Researcher: The site on this Enterococcus DUF234 domain-containing protein combines a strand's unpaired backbone groups with aromatic and charged side chains. How does a 77-residue minibinder satisfy them all?

The target: MISRGASEQAYRYIEPHLDQYMGSIFEKICTEYLWERLLQNDLSFSFLDLASWWGKNPQTKKQEEIDIMGTSGHTSVFGECKWKNELVDTPVLDQLIHRSQMFPYVDNHYLLFSKTGFTLACKERAEQLDNVELVTFADIYTYLSQI

The starting binder: MRYFLLESETLHSEDDGVSLTLPRGEYEVPPGGEEIGFYFRLRNDDGRILYYLVTVTIYPDDDDFDEEISVRRVPPQ

The two are predicted to dock like this:
């Protein structure tokens, strides 16, 4: 039997490491979600492969990454996966769009994936754009459980 | 200090039937040259996960640059 105090201390120690581990798993879940949507013909675009990319951004001199990138011809999809309790806000979307500009595609599609959801500002910005989709883990779970 | 412009380029792996697209970027190149690495973790349509390292090696030459691009399959990172 674990006492309340000992159980709480163990949880506090494990939780930060679990979030890092879940971040990696969440990215894989989002990747498979996109593949399943393609298979079900539930996307307005297509891709041949999905990749994670990381390298040094020449403008910022910092290591950069794109969690999900897929292409087919002149069409691309770029995805960002956030496994955090904080709602995802507009800077995350703006950063993803900015990073996509390093690539030569003209028909770009963006997805943000969030553990918990998105701020109202982020939802409004995505609605103003016709090429952005906001997806929560709950949305993924619901979709995958019905197919 | 001289600057090399890497144009975005799509590289093909004939053995694996995959394409890897490099980002466009401008890089400072010291007199001894520079090496730029790009890692890709790729999940293809049949469920395989493949890892690649693309290395761009830049050599200063007279009034220009020579470059060498290699694509190498690497172990999981």
């Amino acid at each position: 039997m674990i006492s309340r105090g000992a159980s709480e201390q163990a949880y506090r120690y494990i939780e930060p490491h679990l979030d890092q581990y879940m971040g990696s798993i969440f990215e894989k879940i989002c990747t498979e979600y996109l593949w399943e949507r393609l298979l079900q013909n539930d996307l307005s675009f297509s891709f041949l492969d999905l990749a994670s990319w990381w390298g040094k951004n020449p403008q910022t001199k910092k290591q950069e990454e794109i969690d999900i990138m897929g292409t087919s011809g002149h069409t691309s999809v770029f995805g960002e996966c956030k496994w955090k309790n904080e709602l995802v806000d507009t800077p995350v979307l703006d950063q993803l769009i900015h990073r996509s500009q390093m690539f030569p595609y003209v028909d770009n599609h963006y997805l943000l994936f969030s553990k918990t959801g998105f701020t109202l500002a982020c939802k409004e910005r995505a609605e103003q754009l016709d090429n952005v989709e906001l997806v929560t883990f709950a949305d993924i779970y619901t979709y995958l459980s019905q197919i | 200090m001289r600057y090399f412009l890497l144009e975005s380029e799509t590289l093909h792996s004939e053995d694996d039937g995959v394409s890897l697209t490099l980002p466009r970027g401008e890089y400072e190149v010291p007199p001894g040259g520079e090496e730029i690495g790009f890692y890709f973790r790729l999940r293809n349509d049949d469920g395989r996960i493949l890892y690649y390292l693309v290395t761009v090696t830049i050599y200063p030459d007279d009034d220009d640059f020579d470059e060498e691009i290699s694509v190498r399959r690497v172990p999981p990172q």

Modeller: Every structure and effect here is computed, with no experimental confirmation. The binder's fifth strand pairs with the target: Y39, R41 and R43 form backbone hydrogen bonds to target W54, S52 and L50 respectively.

Researcher: Do T21F and Y39F reduce the binder's affinity?

Modeller: Yes, predicted affinity decreases. T21, in strand three, touches target F103 and hydrogen-bonds to target Y105, while Y39 rests against target W54. Both substitutions remove a hydroxyl, but the variant cannot be placed reliably, leaving the cause open.

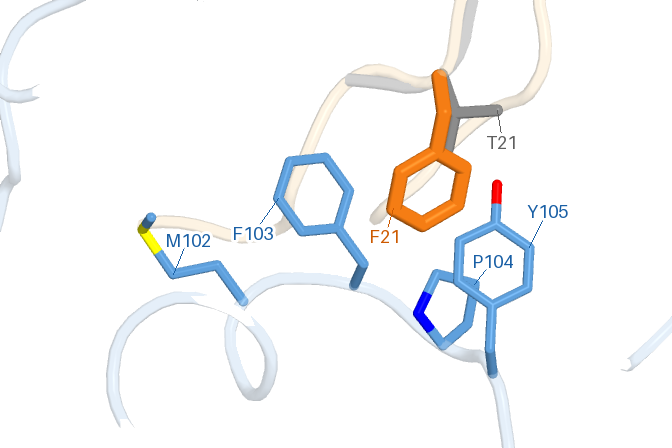
T21F on the earlier pose, with the old side chain gray, the new one orange, and target M102, F103, P104 and Y105 blue. Dashes in these pictures mark polar contacts in a single prediction; the text goes by what most predictions agree on, which may be fewer bonds.

Researcher: True or false: with R41N, the binder no longer matches the current lead.

Modeller: True, it is predicted to bind less well. R41 lies against target W54 and like-charged K28. Asparagine meets target T31 in a different pose, its backbone partner switching from target S52 to L50, which suggests the strand slips.

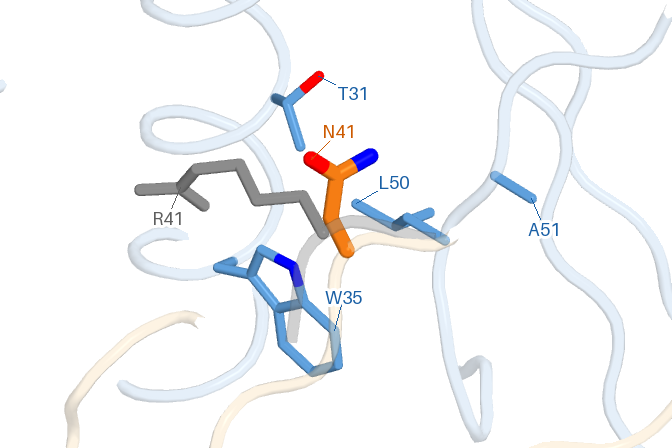
R41N near target T31 and L50, with the old binder overlaid on the new pose.

Researcher: How do F38L and D45T look for binding?

Modeller: Very poor; modelled binding deteriorates sharply. F38 in strand five contacts target W53, and loop residue D45 contacts target W35. Losing aromatic packing may matter, but the variant has no dependable pose.

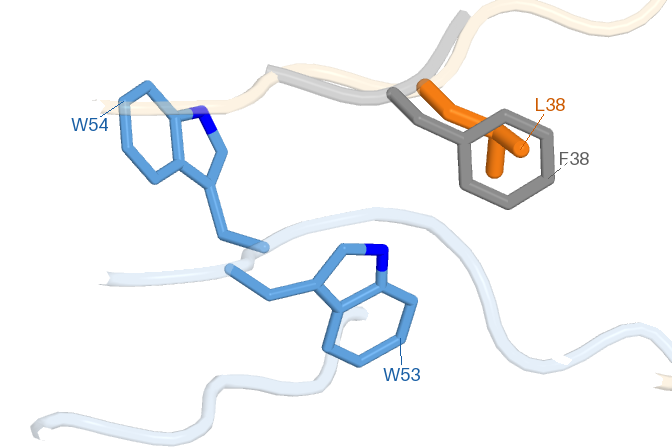
F38L beside target W53 and W54.

Researcher: Before I order R41H with D45E, does the pair hurt binding?

Modeller: Yes, predicted binding suffers. The pose changes, and histidine, like asparagine, trades target S52 and W54 for L50 and T31. E45 loses the contact with target W35.

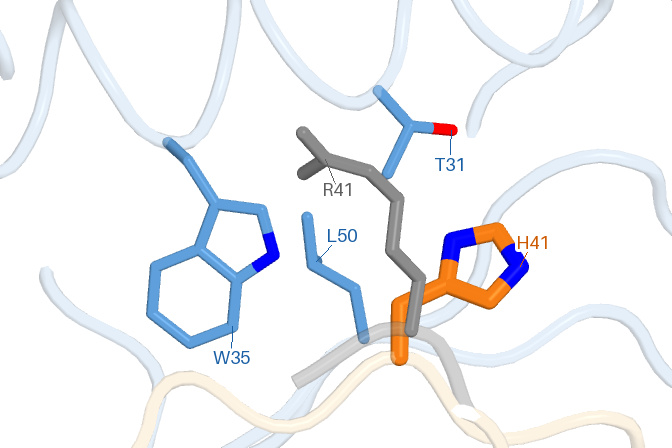
R41H near target T31 and L50, with the old binder overlaid on the new pose.

Researcher: Do Y27T and L42Y reduce affinity?

Modeller: Yes, computed affinity falls. Y27, in strand four, leans on target P58, and L42 fits against target D49 and A51. In an altered pose, the smaller T27 only grazes target K56, and the bulkier Y42 hardly reaches target D49.

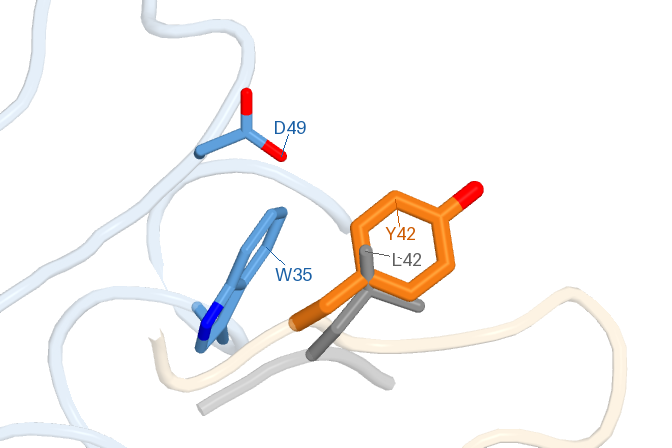
L42Y near target W35 and D49, with the old binder overlaid on the new pose.

Researcher: True or false: R41F weakens binding.

Modeller: True, and the predicted loss is large. No reliable pose remains. A rigid, nonpolar ring apparently cannot replace the long, flexible arginine beside target K28 and W54.

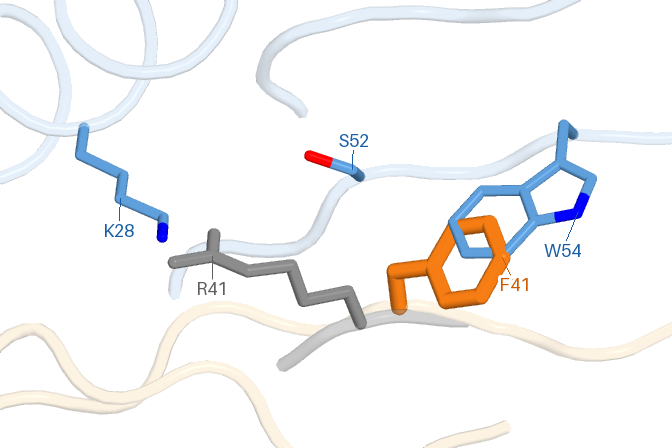
R41F on the earlier pose, near target K28, S52 and W54.

Researcher: How does N44K look?

Modeller: Promising: predicted binding improves, making this the current lead. N44, ending strand five, only brushes target W35 and D49. Lysine reaches that aspartate and forms a salt bridge, plausibly outweighing the one binder R43 loses with target E32.

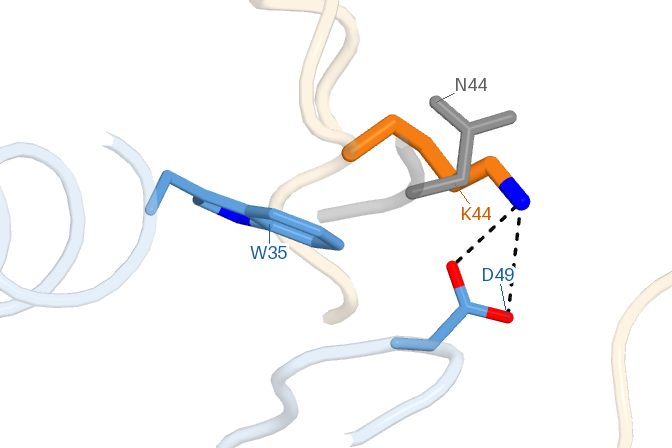
N44K beside target W35 and D49.

Researcher: Before I order E26D with R41K, does that hurt binding?

Modeller: Yes, modelled binding suffers. In the current lead, R41 forms a salt bridge with target E27 and a side-chain hydrogen bond with target S52; lysine loses both. D26, in strand four, gains backbone bonds and a salt bridge to target K61, but binder R24 loses its bond to target M102. Charge alone may be insufficient at 41.

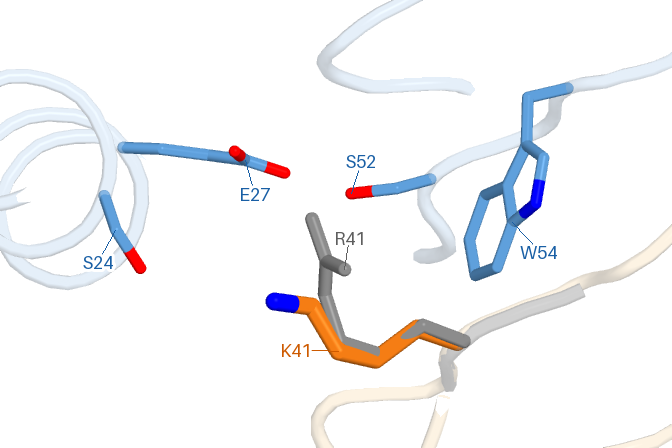
R41K beside target E27, S52 and W54.

Researcher: Do Y39S and L42A reduce affinity?

Modeller: Yes, predicted affinity drops steeply, with no trustworthy placement. Both substitutions shrink side chains on the pairing strand, probably sacrificing packing against target W54, D49 and A51.

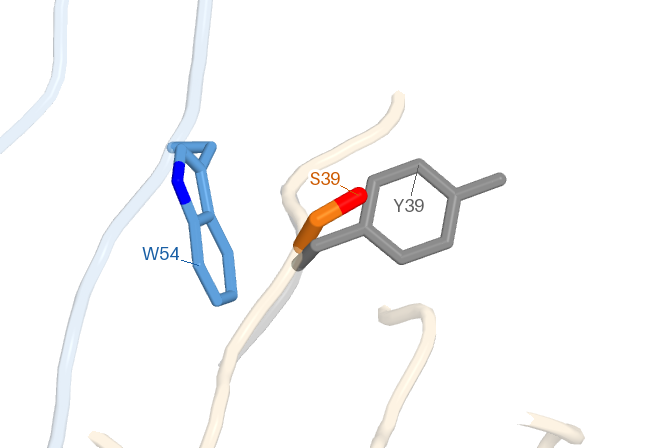
Y39S beside target W54.

Researcher: True or false: R41Y with K44D falls short of the current lead.

Modeller: True, by a wide predicted margin. Both positive partners for target E27 and D49 disappear, and D44 could repel the latter, though the pose is too uncertain to tell.

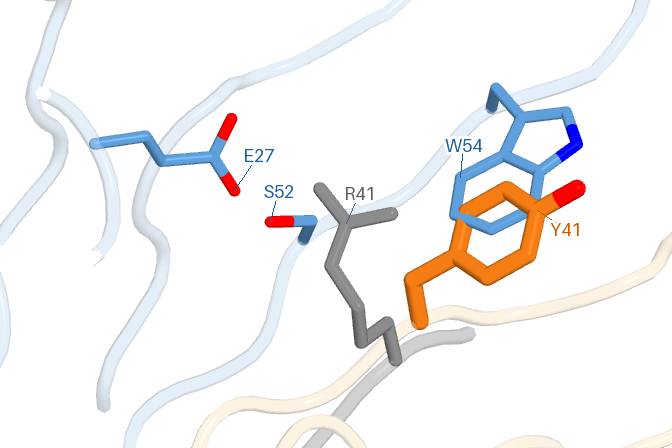
R41Y on the earlier pose, near target E27, S52 and W54.

Researcher: How does T57V look?

Modeller: Very poor; computed binding deteriorates greatly, and the binder finds no convincing position. T57, in strand six, has no consistent target contact, so the contacts do not explain this.

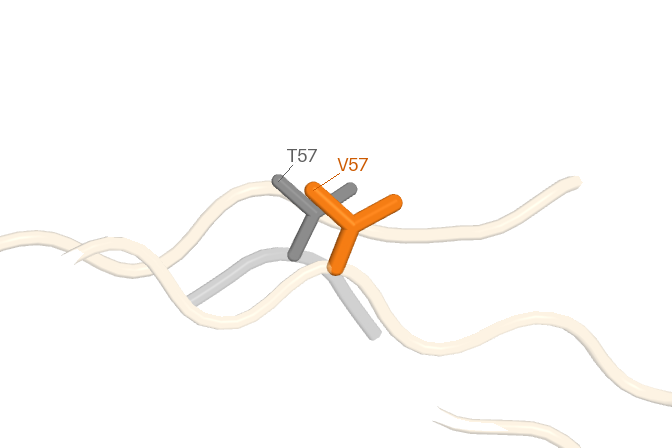
T57V, with no target residue close enough to draw.

Researcher: Before R41D goes on the order sheet, does it hurt?

Modeller: Yes, predicted binding suffers badly. The pose is unresolved, but short, negative aspartate presumably gives up both the attraction to target E27 and the reach across target W54.

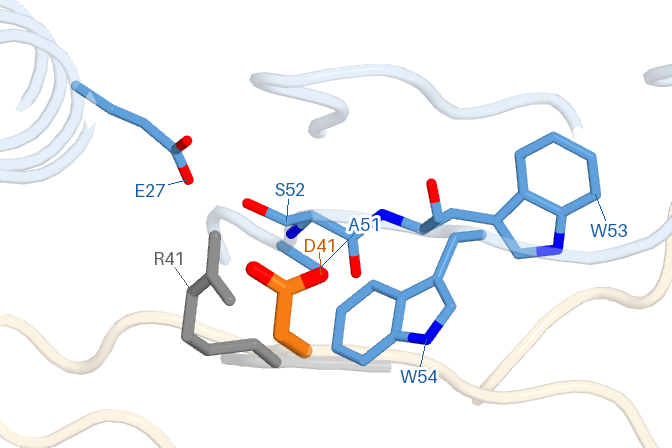
R41D on the earlier pose, near target E27, S52 and W54.

Researcher: Do R43Q and Q77N reduce affinity?

Modeller: Yes, modelled affinity falls sharply. Q43 keeps the backbone bonds but loses contact with target K28, while terminal N77 leaves target W54. Binder R41 also loses its salt bridge to target E27, so some damage may be indirect.

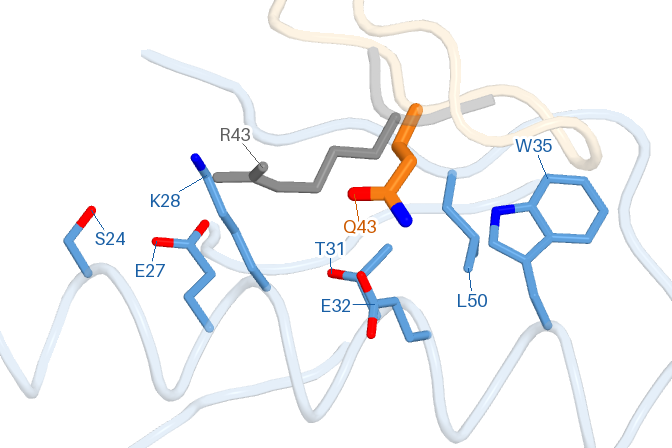
R43Q among target K28, T31, W35 and L50.

Researcher: True or false: S8G with T57V binds less well than the current lead.

Modeller: False; it is predicted to bind far better, and both substitutions carry forward. Loop residue 8 loosens its contact with target P104, and V57 makes no lasting contact. Elsewhere, binder Y27 gains a hydrogen bond to the backbone of target K56, and binder F40 reaches target M69. Since T57V alone fares badly, glycine makes the difference here, perhaps by letting the loop relax. Its effect without V57 is unknown.

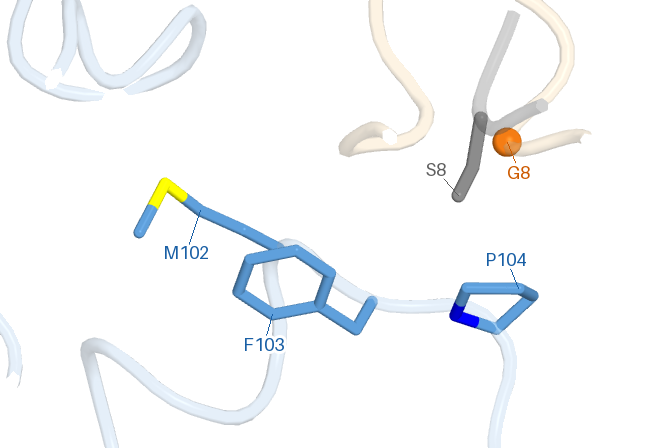
S8G beside target M102, F103 and P104.

Researcher: How do F40Y and E68Y look?

Modeller: Promising: predicted binding improves, and this becomes the current lead. Y40 keeps phenylalanine's contacts with target W53 and M69, while position 68, in strand seven, has no stable target contact before or after. The contacts explain neither the gain nor which substitution supplies it.

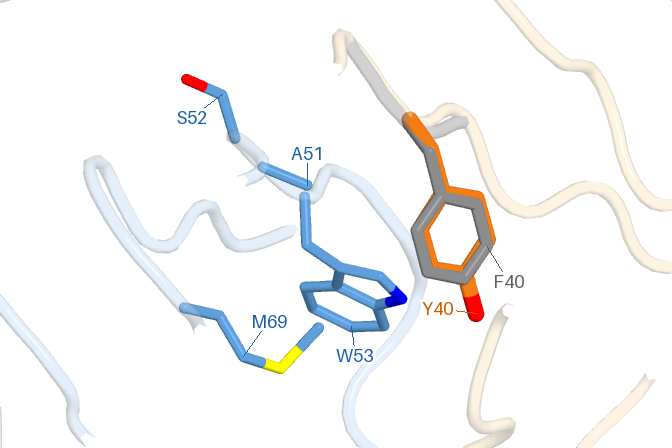
F40Y beside target W53 and M69.

Researcher: Before I order Y27F with R41Y, does that hurt binding?

Modeller: Yes, severely in the prediction. F27 lacks the hydroxyl for bonding to target K56 and, in a changed pose, meets target W53 and F103. Y41 loses the salt bridge to target E27 and pairs with target L50 instead of S52.

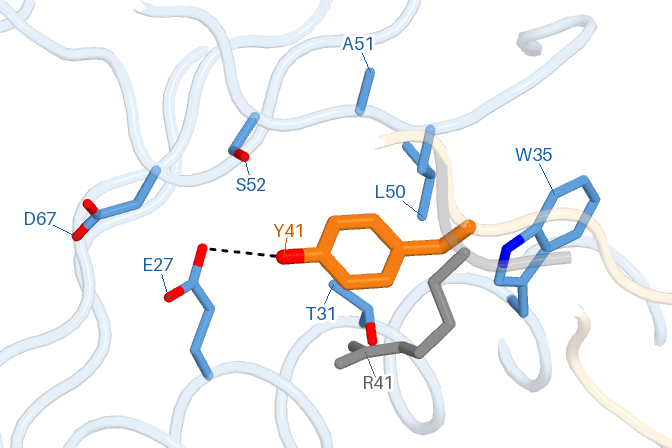
R41Y near target E27, T31 and L50, with the old binder overlaid on the new pose.

Researcher: Do Y27F and F38W reduce affinity?

Modeller: Yes, expected affinity decreases greatly. The same hydroxyl goes, and tryptophan may crowd target W53 and G55, where F38 fits. Without a credible pose, that remains inference.

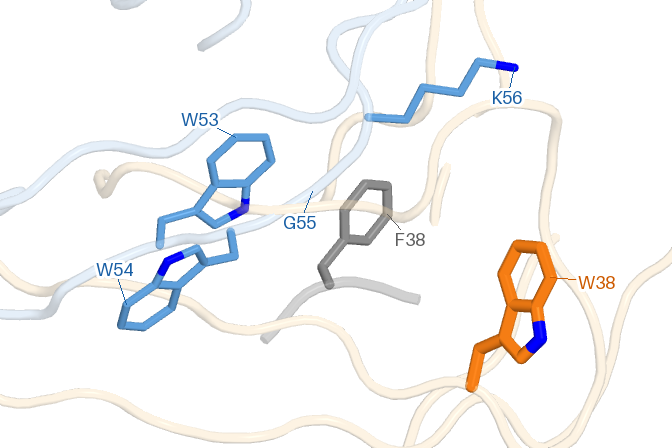
F38W on the earlier pose, near target W53, G55 and K56.

Researcher: Which design is best overall?

Modeller: The one carrying S8G, F40Y, N44K, T57V and E68Y. Its interface is confidently modelled, and its predicted binding far exceeds the starting design's.

Its sequence: MRYFLLEGETLHSEDDGVSLTLPRGEYEVPPGGEEIGFYYRLRKDDGRILYYLVTVVIYPDDDDFDEYISVRRVPPQ

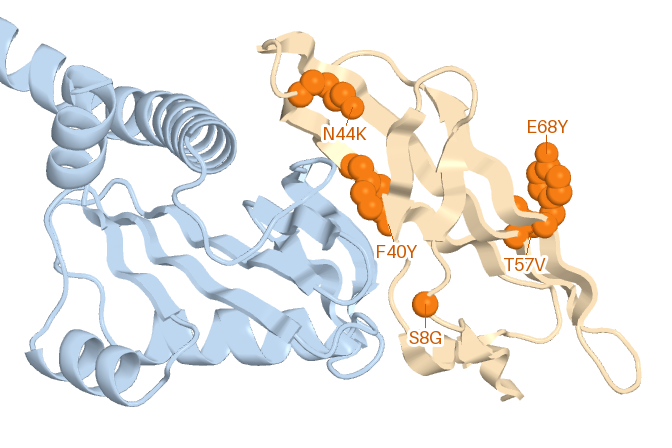
The final complex, with the target pale blue, the binder pale orange and substituted side chains as orange spheres.

Researcher: So what does this target want from a binder?

Modeller: The predictions favor a strand that pairs through positions 39, 41 and 43 with target W54, S52 and L50. Along it, they favor aromatics at 38 to 40 against target W53, W54 and M69, leucine at 42 against target A51, and arginine at 43 against target K28 and T31. Long positive side chains suit the acids: R41 for target E27 and K44 for target D49. On the flanks, binder T21 and Y27 offer hydroxyls to target Y105 and K56, while binder P23 and R24 engage the region around target M102.

They disfavor replacing R41, since every variant doing so fares worse. Shrinking the strand's packing residues, enlarging 38 or 42, and removing those hydroxyls also look risky, although that evidence comes from paired substitutions.